The nanobody described here covers a largely helical face of ParE, a plasmid stabilization system protein. This surface combines a nonpolar patch with acidic side chains along its edges. All structures and binding effects are computed, and none of these binders has been made or assayed.

Target sequence: MQLEWTQFALQDVERLSKFLFIRNPEAARKVVIMLADAPEMLLLHPQVGPPDESWYPREVRSLFVGSYEMIYELTDSHIIILRIWHTKEDR

Starting nanobody: EVQLVESGGGLVQPGGSLRLSCAASGRTDSINKMAWFRQAPGQEREFVAGILLLLDVQLYADSVRGRFTNSRDNSKNTLYLQMNSLRAEDTAVYYCAASPRFGYSLMVNPNRYAYWGQGTLVTVSS

Residues are numbered sequentially along each chain, without an antibody numbering scheme. The nanobody's CDR2 lies against ParE Val13, Glu14, Val32 and Ile33, while CDR3 reaches across ParE Trp5, Leu10 and Ala36 to Asp37 and Glu40. Every mutation is in the nanobody. Each candidate is made from, and compared with, the working design, which is the best one so far.

## Candidate 1: L54F and S105D

Leu54 in CDR2 rests against ParE Val13 and Glu14, and Ser105 in CDR3 hydrogen-bonds to ParE Asp37. With both replaced, predicted binding is much weaker. No reliable pose emerges. Aspartate would probably repel Asp37, and phenylalanine may be too bulky.

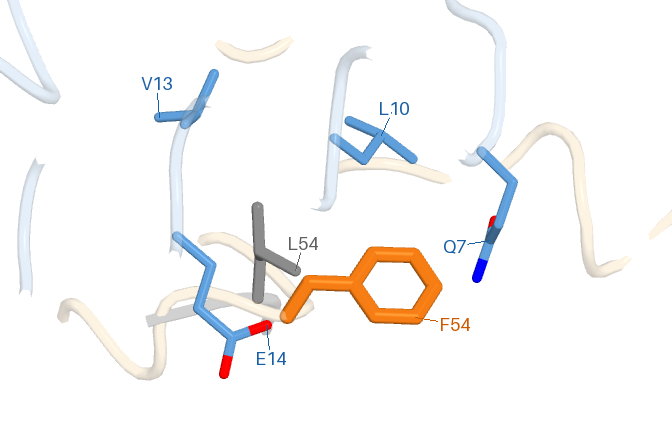
L54F near ParE Leu10, Val13 and Glu14, with the old side chain gray, the new one orange and target residues blue. Throughout, dashed lines are the polar contacts of just the one model drawn; the text counts only contacts that most of the models share.

## Candidate 2: F102M and Y104K

In CDR3, Phe102 nestles among ParE Trp5, Leu10 and Ala36, while Tyr104 lies on ParE Ile33 and makes a backbone hydrogen bond to Asp37. The pair is predicted to destabilize the complex severely. The pose is uncertain, perhaps because flexible chains replace rings that fit a nonpolar surface.

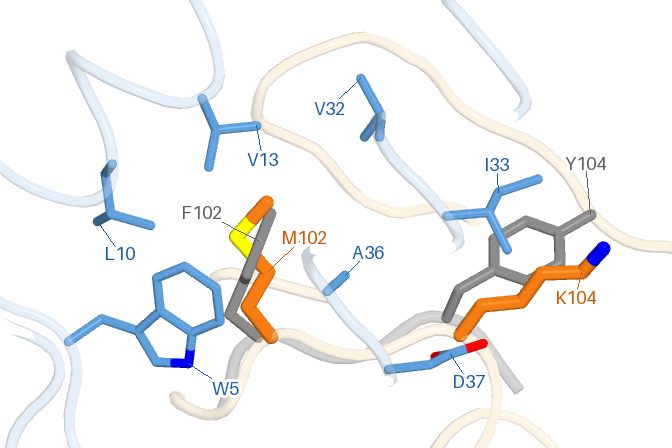
F102M and Y104K with ParE Trp5, Leu10, Ile33 and Asp37.

## Candidate 3: L55K and G103R

Leu55 in CDR2 grazes ParE Glu14, Ser17 and Val32, and Gly103 in CDR3 brushes ParE Ala36 and Asp37. These mutations are predicted to impair binding greatly, leaving no dependable pose. Despite the nearby acids, there may be little room for a long side chain in place of glycine.

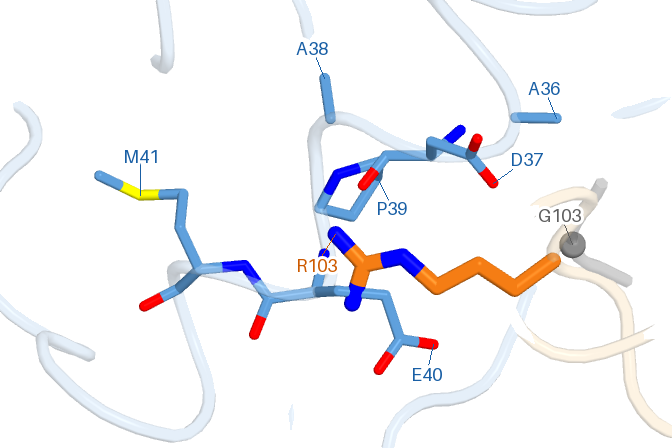
G103R overlaid on the working design's pose, beside ParE Ala36, Asp37 and Glu40.

## Candidate 4: L106R and R112K

Both CDR3 residues meet ParE Glu40, Leu106 firmly and Arg112 only lightly. Predicted binding is much stronger, and this becomes the working design. Arg106 still lies against Glu40 and adds a salt bridge, while Lys112 has no lasting target contact. In CDR2, Leu54 gains ParE Val32, and Leu55 settles against ParE Ser17 and Phe21. The charge pairing is the likeliest cause, although neither mutation is tried alone.

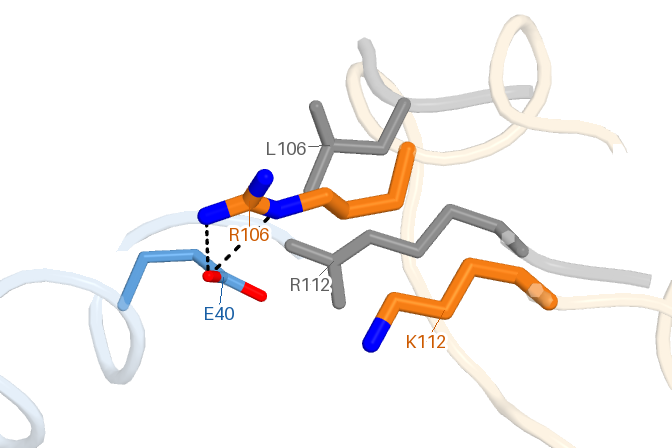
L106R and R112K with ParE Glu40.

## Candidate 5: F102R and S105Y

Phe102 now touches ParE Val13 as well as Trp5, Leu10 and Ala36, and Ser105 retains its bonds to ParE Asp37. The substitutions are predicted to destabilize the complex sharply. No trustworthy pose results. Burying arginine among nonpolar groups is probably costly, and tyrosine may not reproduce serine's short hydrogen bond.

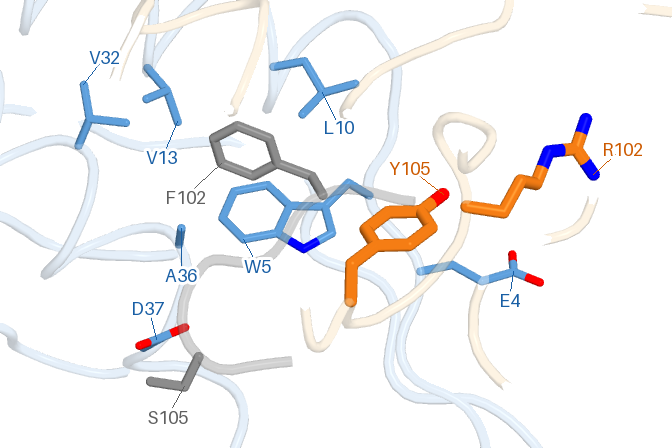
F102R and S105Y overlaid on the working design's pose, with ParE Trp5, Leu10, Ala36 and Asp37.

## Candidate 6: L54N and V57L

In CDR2, Leu54 covers ParE Val13, Glu14 and Val32, and Val57 sits against ParE Arg29, Val32 and Ile33. Predicted binding is far weaker, with no settled pose. Polar asparagine may be a poor partner for the valines, and leucine could crowd position 57.

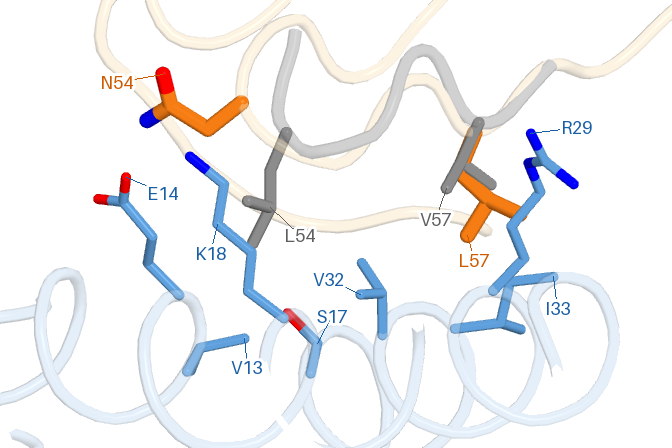
L54N and V57L overlaid on the working design's pose, with ParE Val13, Val32 and Ile33.

## Candidate 7: L55R and Y104N

Leu55 contacts ParE Ser17, Lys18, Phe21 and Ala28, with a backbone hydrogen bond to Arg29. Tyr104 covers ParE Ile33 and bonds to Asp37. Changing both is predicted to impair binding severely. The nanobody cannot be placed with confidence, plausibly because both sites lose nonpolar contact and arginine approaches ParE's basic residues.

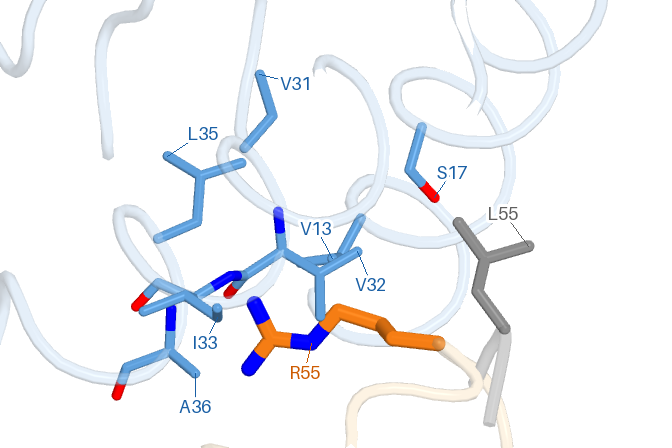
L55R overlaid on the working design's pose, near ParE Val13, Ser17 and Val32.

## Candidate 8: D29S and L54I

The nanobody's Asp29, in CDR1, has no persistent target contact, whereas Leu54 lies on ParE Val13, Glu14 and Val32. The pair is predicted to stabilize the complex and is carried forward. Ile54 keeps the same partners, and Ser29 remains outside the interface. Leu55 loses its contact with ParE Lys18 and its bond to ParE Arg29. These contacts do not explain the gain, though isoleucine's branching may fit better.

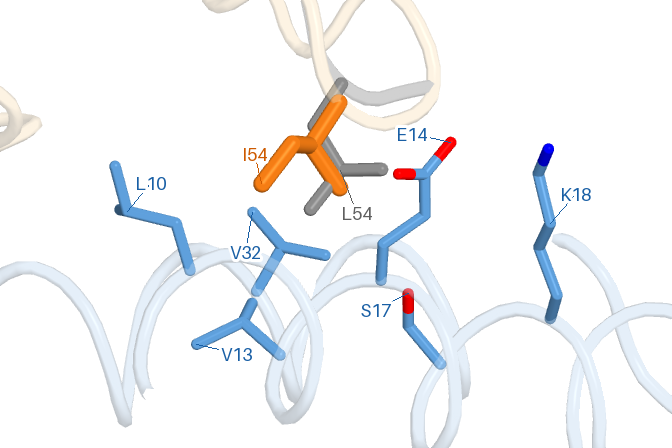
L54I with ParE Val13, Glu14 and Val32.

## Candidate 9: Y104I and S105K

Tyr104 rests on ParE Ile33, and both it and Ser105 bond through their backbones to ParE Asp37, which also engages the serine hydroxyl. Predicted binding is much weaker here. Ile104 still touches Ile33 and the backbone bonds survive, but Lys105 offers neither a side-chain hydrogen bond nor a salt bridge. Losing the hydroxyl may matter, as may losing the tyrosine ring.

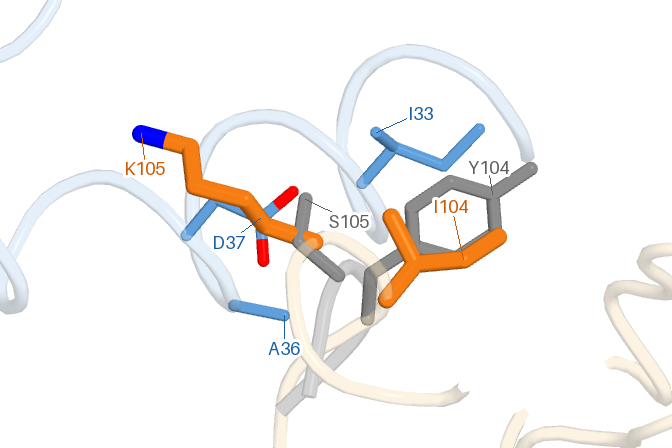
Y104I and S105K with ParE Ile33, Ala36 and Asp37.

## Candidate 10: S105Y and R106P

Ser105 and Arg106 engage ParE Asp37 and Glu40, respectively. Replacing them is predicted to impair binding. Tyr105 keeps only the backbone bond, and Pro106 merely skims both acids, so lost polar contacts probably account for the decline. Because a pose survives with Tyr105, Arg102 looks the more disruptive change in candidate 5.

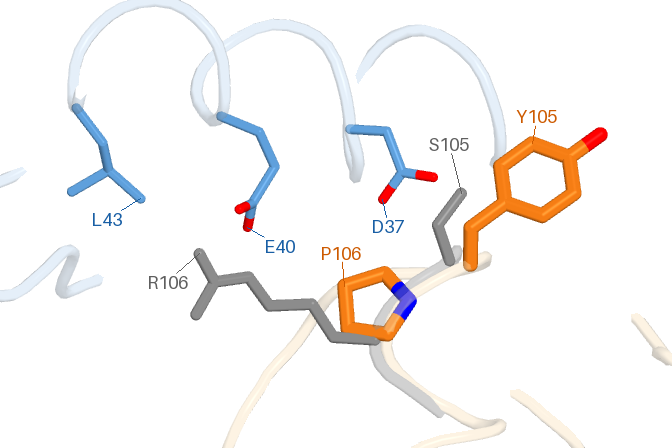
S105Y and R106P with ParE Asp37, Glu40 and Leu43.

## Candidate 11: K33A and R101F

The nanobody's Lys33, in CDR1, makes no sustained contact, and Arg101 in CDR3 only brushes ParE Gln2 and Leu3. Together the mutations are predicted to improve binding, and both enter the working design. Neither new residue touches the target consistently, but Phe102 gains ParE Val32. An indirect adjustment of CDR3 is possible, though the contacts leave the cause open.

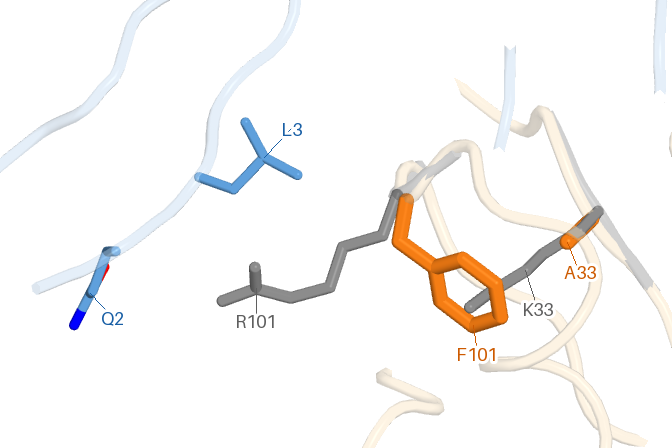
K33A and R101F with ParE Gln2 and Leu3.

## Candidate 12: F102Y and R106K

Phe102 is surrounded by ParE Trp5, Leu10, Val13, Val32 and Ala36, and its backbone bonds to Trp5. Arg106 pairs with ParE Glu40. Although both changes are conservative, predicted binding is far weaker and the pose is unreliable. The tyrosine hydroxyl may be buried without a partner, and lysine may not match arginine's geometry.

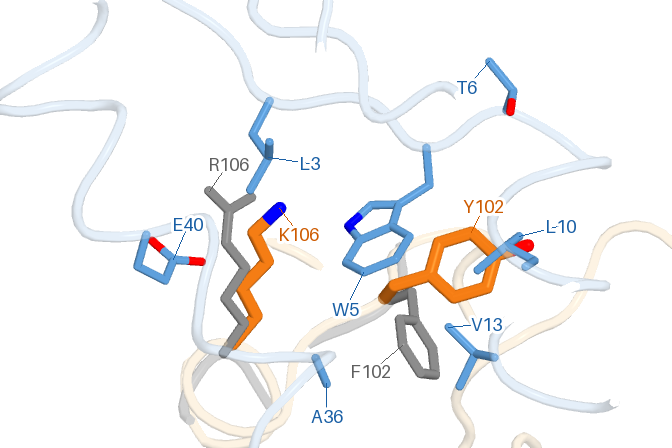
F102Y and R106K overlaid on the working design's pose, with ParE Trp5, Leu10, Ala36 and Glu40.

## Candidate 13: L55P and R106E

Leu55 lies against ParE Ser17, Phe21, Ala28 and Val32, and Arg106 forms the salt bridge to ParE Glu40. This combination is predicted to destabilize the complex greatly. No convincing pose is found. Glutamate would likely repel Glu40, while proline could distort CDR2.

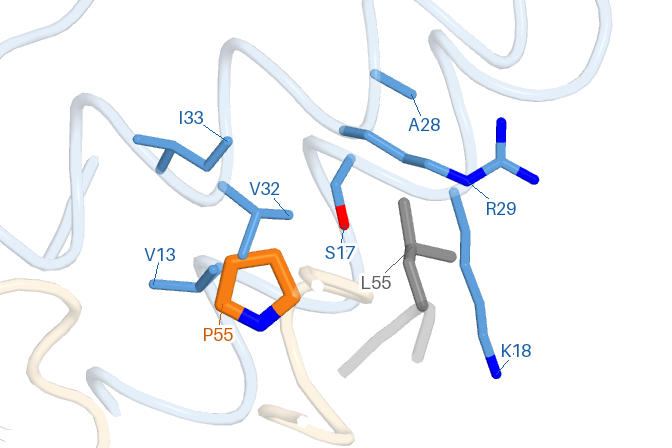
L55P overlaid on the working design's pose, near ParE Ser17, Ala28 and Val32.

## Candidate 14: L55W and Y104K

These mutations remove Leu55 from beside ParE Phe21 and Val32, and Tyr104 from over ParE Ile33. They are predicted to impair binding heavily, and the placement is again uncertain. Tryptophan may be too large for the space between the helices, and lysine probably covers Ile33 poorly.

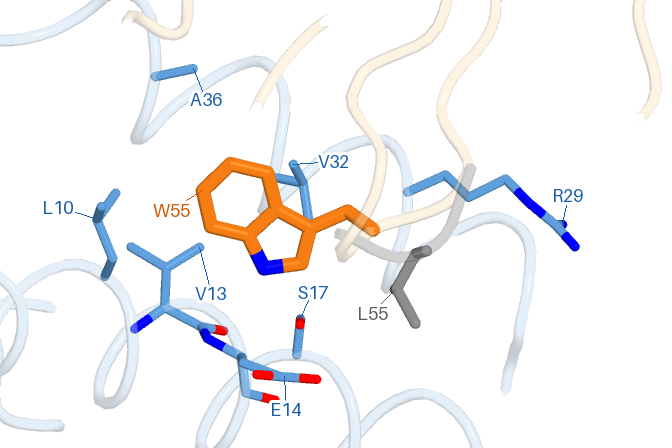
L55W overlaid on the working design's pose, near ParE Val13, Ser17 and Val32.

## Candidate 15: I54N and Y104H

Ile54 contacts ParE Val13, Glu14 and Val32, while Tyr104 meets ParE Ile33 and Asp37. Predicted binding becomes much weaker, without a well-defined pose. Both replacements are more polar, which may undermine nonpolar contact in the two loops at once.

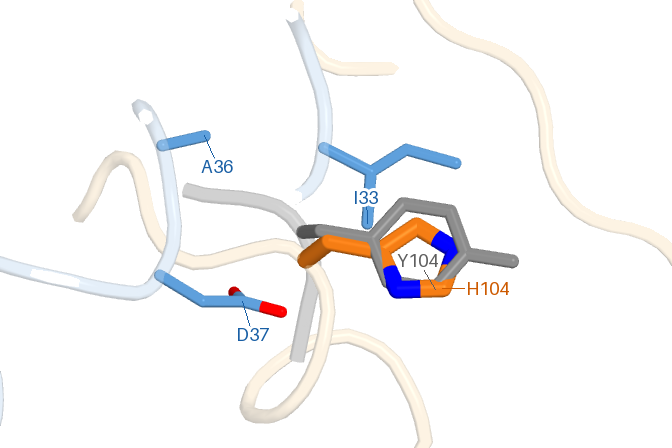
Y104H with ParE Ile33, Ala36 and Asp37.

## Candidate 16: I54L and S105P

Ile54, beside ParE Val13, Glu14 and Val32, reverts to leucine, and proline replaces Ser105, which bonds to ParE Asp37. The result is predicted to destabilize the complex severely, and no credible pose remains. Leucine served in earlier working designs, so proline is the likelier cause: it lacks both a hydroxyl and a backbone NH to offer Asp37.

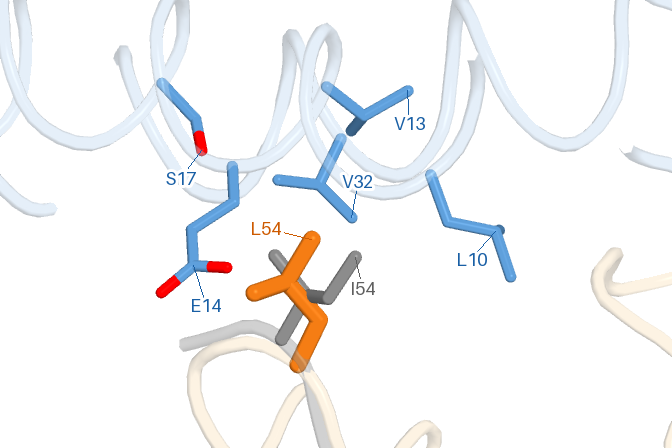
I54L with ParE Val13, Glu14 and Val32.

## The final design

Candidate 11 is the best overall, carrying D29S, K33A, L54I, R101F, L106R and R112K. Its predicted binding is much stronger than that of the starting nanobody, and its interface is modelled with confidence.

Final nanobody: EVQLVESGGGLVQPGGSLRLSCAASGRTSSINAMAWFRQAPGQEREFVAGILLILDVQLYADSVRGRFTNSRDNSKNTLYLQMNSLRAEDTAVYYCAASPFFGYSRMVNPNKYAYWGQGTLVTVSS

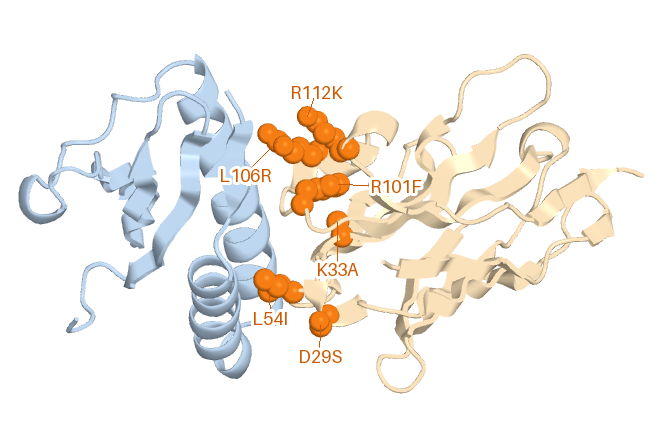
The final complex, with ParE pale blue, the nanobody pale orange and side chains that differ from the start as orange spheres.

## What the predictions favor

Because the mutations come in pairs, preferences at single positions are inferences. In CDR2, the predictions favor medium-sized aliphatic residues: isoleucine or leucine at 54 against ParE Val13 and Val32, leucine at 55 beside ParE Phe21, and valine at 57 against ParE Val32 and Ile33.

In CDR3, they favor phenylalanine at 102 in the nonpolar patch around ParE Trp5 and Leu10, glycine at 103, and tyrosine at 104 over ParE Ile33. At the acidic edge, they favor serine at 105, bonding to ParE Asp37 through backbone and hydroxyl, and arginine at 106, pairing with ParE Glu40.

The changes to avoid are charged or polar groups on the nonpolar patch, large aromatics at 54 or 55, acids facing Asp37 or Glu40, and proline at 55, 105 or 106. Positive charge appears useful where it can form a salt bridge, as Arg106 does, but candidates that introduce it at positions 102 to 105 all have much weaker predicted binding.